# Editing a minibinder against a CARD domain-containing protein

The target is a CARD domain-containing protein from Percomorphaceae, possibly just one domain of it: MEEKKLFSVRKEFINRVSTSVLKDLLDVLLQERVINSGEMEDIQAMPRTEKASALIDMVLRKGQLACKILIDAFCKQDPFLSEWLQLKTQR

The starting design is a 92-residue minibinder: SPNFSERAKEIIEKIRRLIEEKNADLKELRELVEEAKGAEDLSDDELEELGFVIYDLIREVKERGDEEATRIAAEVFFILLRIRREIQRERQ

Structure prediction before any mutation:
């Protein structure tokens, strides 16, 4: 369910998420141990446009809990976009 | 956007111009509030594009620290969100 929800917004996430929100999301994912420091460094070395796709695709591969953590963090960091995309509808 | 109504194109162009201005014209922003109240007549595609361009405007004025412009632009966004949700409920 969380994987399907996150995948449904993949295109808009990649196209719309800001550099500052990406940075904050990576920090949350590291803190919650969804990613490790090596994965963090790999993503941070990418061009900005590849960072968003790499982040969301990596999380999608890590399962339901990882996806839930990203969705919750995204809703806190960008409430307007997440509300428009209906990520909060289960609150 | 090539198939959008002239009304939708005018509203979208106004928002894009406001994004480019250093100091968003609060009178134009308040006009957008009134225009948003009539957005129920727009197509689903027009409403979706309008939501994304107003989101871009909110981000721009918030980054510049313009609290009043941010508040008004957010009002426009929430009117559009409410209309979109109401349309979706009517189709169930």
């Amino acid at each position: 369910m969380e994987e399907k929800k996150l995948f449904s917004v993949r295109k808009e996430f990649i196209n719309r998420v800001s550099t500052s929100v990406l940075k904050d999301l990576l920090d949350v994912l590291l803190q919650e141990r969804v990613i490790n420091s090596g994965e963090m460094e790999d993503i941070q070395a990418m061009p900005r446009t590849e960072k968003a796709s790499a982040l969301i695709d990596m999380v999608l591969r890590k399962g339901q809990l990882a996806c839930k953590i990203l969705i919750d963090a995204f809703c806190k960091q960008d409430p307007f976009l997440s509300e428009w995309l209906q990520l909060k509808t289960q609150r | 956007s090539p198939n959008f109504s002239e009304r939708a194109k005018e509203i979208i162009e106004k928002i894009r111009r406001l994004i480019e201005e250093k100091n968003a014209d609060l009178k134009e922003l308040r006009e957008l509030v009134e225009e948003a109240k009539g957005a129920e007549d727009l197509s689903d595609d027009e409403l979706e594009e309008l939501g994304f361009v107003i989101y871009d405007l909110i981000r721009e004025v918030k980054e510049r620290g313009d609290e009043e412009a941010t508040r008004i632009a957010a009002e426009v966004f929430f009117i559009l969100l409410r209309i979109r949700r109401e349309i979706q409920r009517e189709r169930q």

All structures and binding effects described here are computed predictions, not measurements.

Step 1. Problem: Binder F52 rests against target E12, R16, L81, W84 and L85, binder R59 hydrogen-bonds to the backbone of target R16, and binder L81 touches target E83 and W84. Does F52H+R59I+L81Y make a better or a worse binder? Solution: A worse one, by prediction, so the starting design remains the current lead. The variant cannot be placed reliably on the target. Histidine is more polar than phenylalanine, and isoleucine cannot supply arginine's hydrogen bond, so either may contribute.

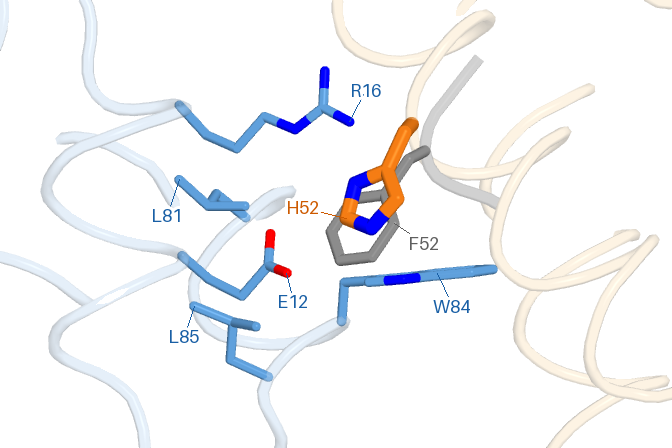
F52H beside target E12, R16, L81, W84 and L85, with the old side chain gray, the new one orange and target residues blue. Dashes in these pictures mark polar contacts in a single prediction; the discussion ignores those that don't recur across predictions.

Step 2. Problem: Binder E48 and G51, on helix 3, only graze target W84, while binder Q88 hydrogen-bonds to target Q86. Is the effect of E48F+G51I+Q88A on affinity positive, negative or null? Solution: The predicted effect is negative, and the binding geometry is uncertain. Isoleucine may crowd the tryptophan where glycine leaves room, and alanine cannot keep glutamine's hydrogen bond, but these effects cannot be separated.

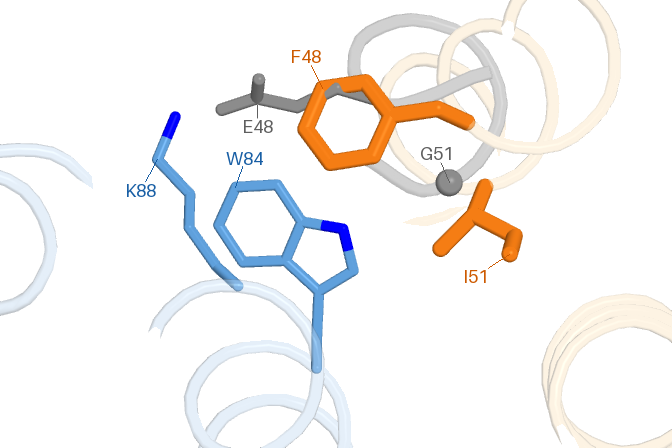
E48F and G51I with target W84 and K88.

Step 3. Problem: Binder R84, on helix 4, lies against target W84 and hydrogen-bonds to its backbone. Is R84Q affinity-enhancing, affinity-reducing or neutral? Solution: Affinity-reducing in the model, with no dependable complex to inspect. Glutamine can donate a hydrogen bond, but it is shorter and uncharged, so it probably struggles to both cover the ring and reach the backbone.

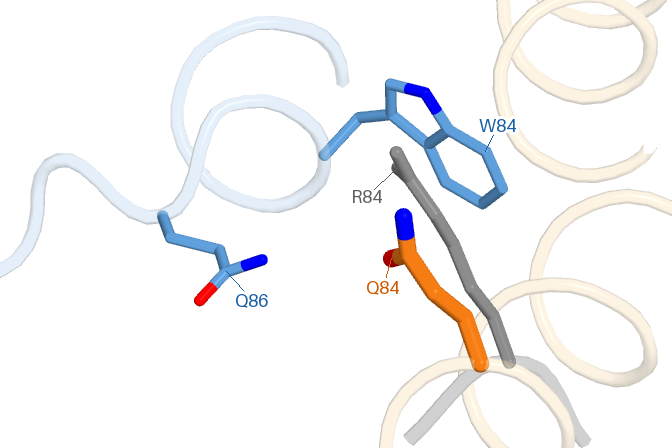
R84Q with target W84 and Q86.

Step 4. Problem: Binder F52 and R84 both touch target W84, and F52 also meets target E12, R16, L81 and L85. Is F52E+R84Y likely to gain or lose affinity? Solution: It is predicted to lose affinity, and no clear binding arrangement emerges. Glutamate would bring a negative charge among hydrophobic side chains and near target E12, while a rigid tyrosine may miss arginine's backbone bond.

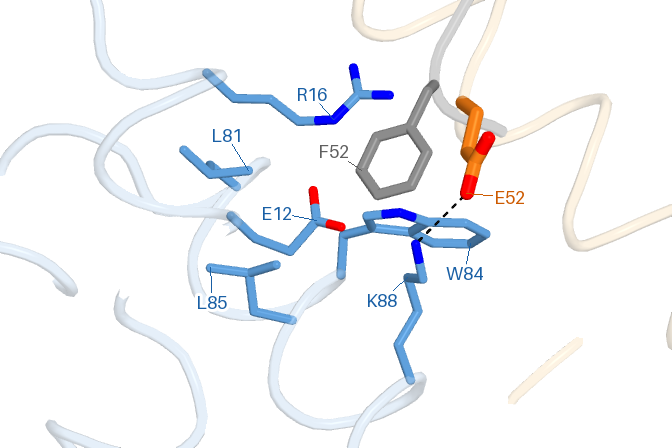
F52E with target E12, R16, L81, W84, L85 and K88.

Step 5. Problem: On helix 4, binder F77 touches target F80 and W84, and binder F78 also leans on that F80. Is F77V+F78I bad news for binding? Solution: Yes, the prediction is bad news, and the binder's placement is doubtful. Both replacements are hydrophobic, but these smaller, beta-branched side chains probably cover the target's rings less well and may suit the helix less.

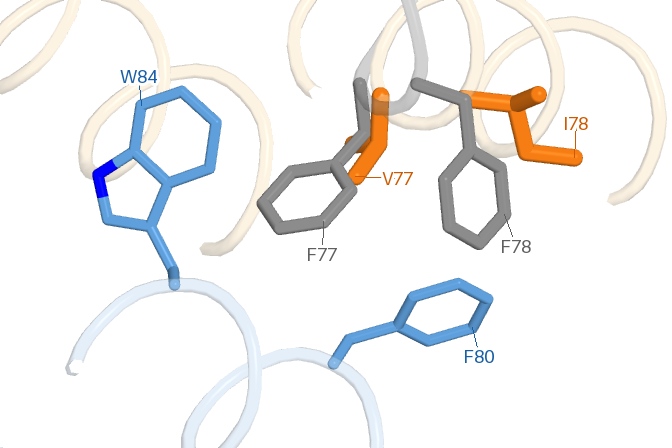
F77V and F78I with target F80 and W84.

Step 6. Problem: Binder R84 offers target W84 both a packing surface and a hydrogen bond to its backbone. Does R84L make the binder better or worse? Solution: Worse, as computed, with no trustworthy view of the contacts. Leucine offers hydrocarbon but no side-chain donor. Since glutamine also falls short, the position seems to favor length combined with a donor group, perhaps a charged one.

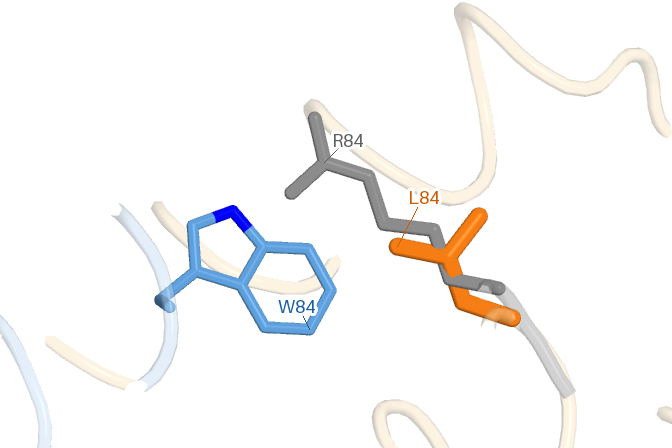
R84L with target W84.

Step 7. Problem: Binder F52, F77 and L81 all contact target W84, with other partners that include target L85, F80 and E83, respectively. Is the effect of F52M+F77M+L81W positive, negative or null? Solution: Negative for predicted affinity, and the model settles on no convincing complex. Flexible methionines may define the surface less well than rings do, or tryptophan may be too bulky. Hydrophobic character alone appears insufficient.

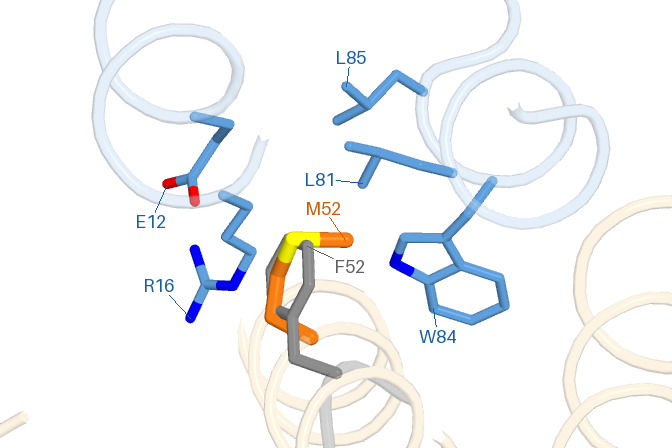
F52M with target E12, R16, L81, W84 and L85.

Step 8. Problem: Binder E48 hardly reaches target W84, while F52, a helical turn away, spans target E12, R16, L81, W84 and L85. Should E48F+F52L be classed as affinity-enhancing, affinity-reducing or neutral? Solution: Affinity-enhancing by prediction, and it becomes the current lead. F48 lies against target E12, W84 and L85 and makes a backbone hydrogen bond with that tryptophan. L52 keeps target E12, R16 and W84, although binder I58 and A74 lose touch with target F80. The likely gain comes from replacing a little-used acid with a ring, which the smaller leucine may help accommodate.

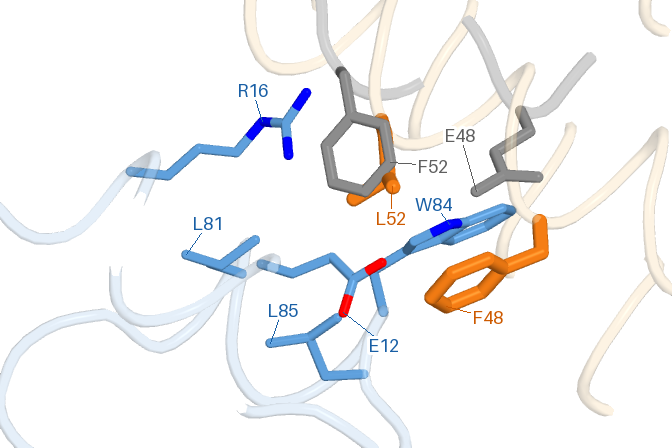
F52L and E48F with target E12, R16, L81, W84 and L85.

Step 9. Problem: Binder F48 and L52 now share target E12 and W84, and binder R84 bonds to the tryptophan's backbone. Would F48E+L52Y+R84Q gain or lose affinity? Solution: It is expected to lose affinity. Y52 adds contact with target L85, but E48 only brushes target W84, and Q84 touches it without the hydrogen bond. That fits the suspicion from step 3, though losing the ring at 48 may matter as much.

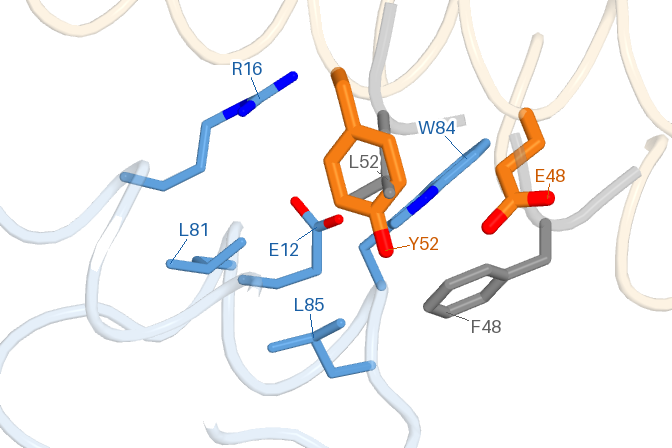
L52Y and F48E with target E12, R16, L81, W84 and L85.

Step 10. Problem: Binder E6, I54 and E90, on helices 1, 3 and 4, have no lasting contact with the target. Is E6P+I54V+E90A bad news for binding? Solution: No, it is predicted to be good news, and all three edits enter the current lead. The new residues also stay off the target, but binder I58 regains target F80. A subtle adjustment of the helical bundle is possible, although the contacts do not show which edit helps.

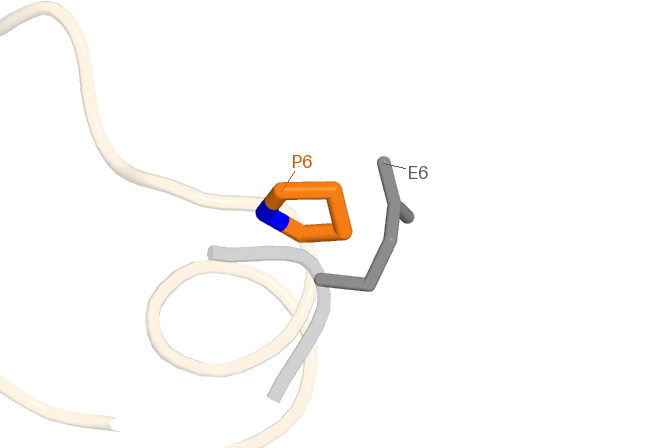
E6P, with the old binder laid onto the new pose and no target residue close enough to draw.

Step 11. Problem: Binder F78 touches target F80, while its neighbor I79 has no regular target partner. Does F78A+I79V give a better or a worse binder? Solution: Neither; predicted binding stays comparable, and the current lead is kept. A78 loses target F80, V79 stays uninvolved, and binder Q88 loses its bond to target Q86. New contacts from binder L47 to target W84 and binder R84 to target Q86 may compensate, or the lost ones may matter little.

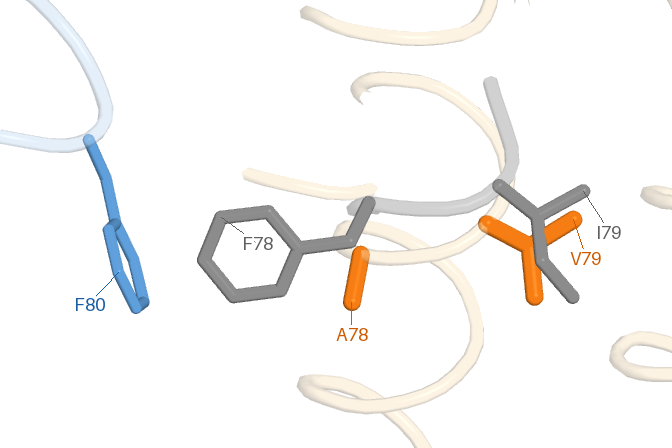
F78A and I79V with target F80.

Step 12. Problem: Binder G51 just skims target W84, and binder L80 sits against the same residue. Is the effect of G51V+L80W on affinity positive, negative or null? Solution: Strongly negative in the prediction, with no reliable bound structure. Both edits add bulk beside the target's tryptophan, plausibly filling the space it needs. Step 2 also enlarges G51 and fares worse, but neither step isolates that edit.

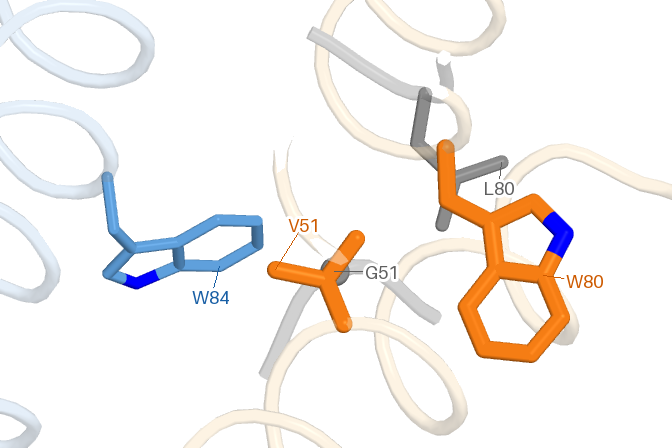
G51V and L80W with target W84.

Step 13. Problem: Binder D56 forms a salt bridge with target R16, while binder A74 and F78 sit by target F80. Is D56E+A74M+F78V affinity-enhancing, affinity-reducing or neutral? Solution: Affinity-reducing, as modelled. E56 keeps the bridge and M74 touches target F80, but V78 does not. Step 11 tolerates losing that contact, so contacts alone do not explain the result. A more flexible salt bridge or valine's poor fit in helices might contribute.

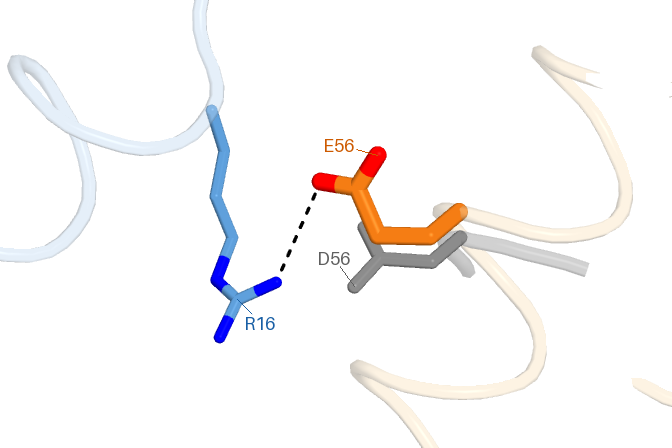
D56E with target R16.

Step 14. Problem: Binder Y55 touches target R16, D78, F80 and L81, hydrogen-bonding to the aspartate. Binder R59 and R84 bond to the backbones of target R16 and W84, respectively. Is Y55E+R59D+R84K likely to gain or lose affinity? Solution: Likely neither; predicted affinity holds, and the edits are not kept. The binder shifts, leaving E55 with only target F80 and D59 disengaged, while binder F48 and L52 give up some contacts. K84 preserves arginine's interactions and adds a salt bridge to target E12. Binder D44 and D45 engage target R16, and binder L47 meets target W84, so the new interactions apparently offset the losses.

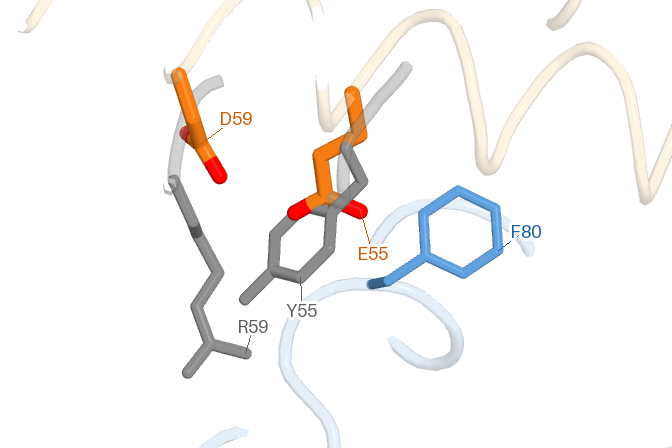
Y55E and R59D with target F80, the old binder laid onto the new pose.

Step 15. Problem: Binder F48 covers target E12, W84 and L85, while binder L52 touches target R16 and W84. Is F48E+L52F, which restores the starting residues, bad news for binding? Solution: Yes, predicted binding weakens. F52 recovers its broad contacts, but E48 scarcely meets target W84 and the backbone hydrogen bond disappears. This reversal supports step 8: the ring seems more useful at 48, with leucine alongside it.

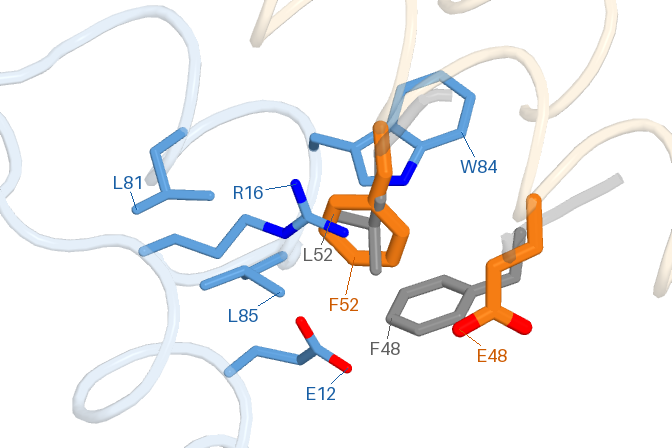
L52F and F48E with target E12, R16, L81, W84 and L85.

Step 16. Problem: Binder A74, on helix 4, presents a methyl group to target F80. Does A74L make a better or a worse binder? Solution: Neither; the two are computed to be comparable, so alanine stays. L74 touches the same ring, while binder I58 loses contact with it. The larger side chain may simply trade one hydrophobic contact for another.

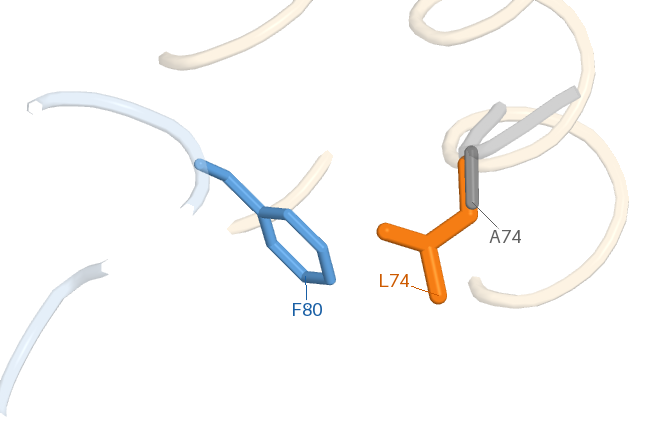
A74L with target F80.

Step 17. Problem: Binder I58 touches target F80, binder L80 touches target W84, and binder Q88 hydrogen-bonds to target Q86. Is the effect of I58L+L80K+Q88G positive, negative or null? Solution: Negative, with a large predicted loss. L58 and K80 keep the same partners, while G88 drops the bond and merely grazes target Q90. Step 11 tolerates losing that bond, so likelier causes are a charge partly buried beside the tryptophan or a helix loosened by glycine.

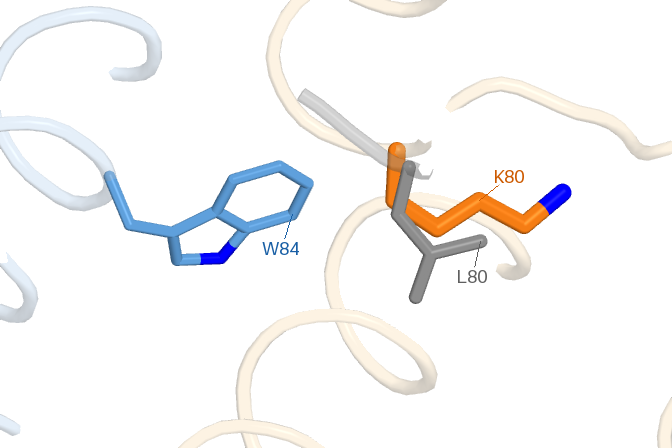
L80K with target W84.

Step 18. Problem: Binder E60, on helix 3, makes no sustained contact with the target. Is E60A affinity-enhancing, affinity-reducing or neutral? Solution: It is predicted to enhance affinity and joins the current lead. A60 does not engage the target either, but binder L47 now rests on target W84. The benefit is presumably indirect: alanine favors helices, and removing a negative charge may ease the approach to a site bearing several acids.

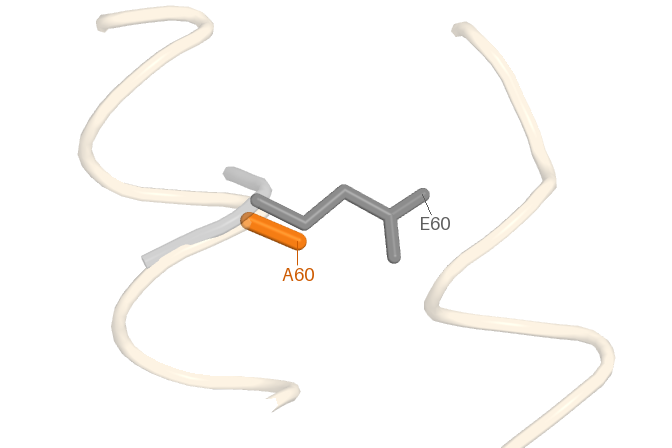
E60A, with no target residue close enough to draw.

Step 19. Problem: Binder E40 on helix 2 and V76 on helix 4 lack consistent target partners, while binder R85 forms a salt bridge with target E83. Is E40R+V76A+R85A likely to gain or lose affinity? Solution: It is predicted to gain affinity and becomes the current lead. None of the new residues holds a target contact, and the bridge is gone, so the contacts do not explain the gain. Exposed salt bridges often contribute little, and changes in helix stability or charge distribution could outweigh this one.

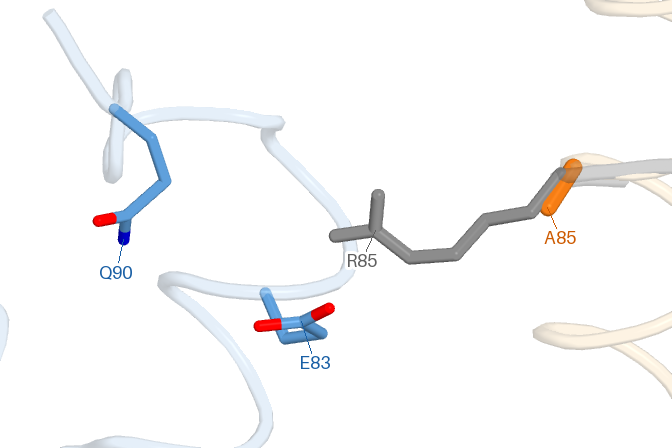
R85A with target E83 and Q90.

The best design carries E6P+E40R+E48F+F52L+I54V+E60A+V76A+R85A+E90A, from steps 8, 10, 18 and 19. It is predicted to bind far better than the start, with a confidently modelled interface.

Its sequence is: SPNFSPRAKEIIEKIRRLIEEKNADLKELRELVEEAKGARDLSDDELFELGLVVYDLIRAVKERGDEEATRIAAEAFFILLRIRAEIQRARQ

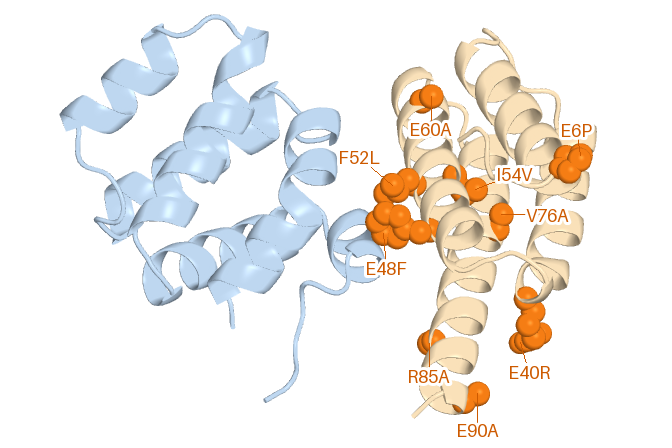
The whole final complex, with the target pale blue, the binder pale orange and side chains that differ from the start as orange spheres.

The predictions favor a binder whose helices 3 and 4 form a fitted hydrophobic surface around target W84 and F80. Binder L47, F48, L52, F77, L80 and L81 surround the tryptophan, while binder Y55, I58, F77 and F78 meet the phenylalanine. The clearest preferences are phenylalanine at 48 paired with leucine at 52, and a long, positively charged donor at binder position 84. Arginine there outperforms glutamine and leucine, and lysine keeps its contacts in one combined variant.

Polar contacts border this surface: binder D56 and R59 hold target R16, binder Y55 bonds to target D78, and binder Q88 to target Q86. The bonds from 55, 59 and 88 appear replaceable when other contacts form, as does the ring at 78. Away from the interface, the predictions favor alanine at 60, with further alanines appearing in improved combinations.

They disfavor variants that add bulk at binder positions 51 and 80, put a charge at 52 or 80, or replace F77, although each of these warnings comes from combined edits. Above all, the favored designs leave target W84 room, line that space with nonpolar side chains, and offer its backbone a hydrogen bond.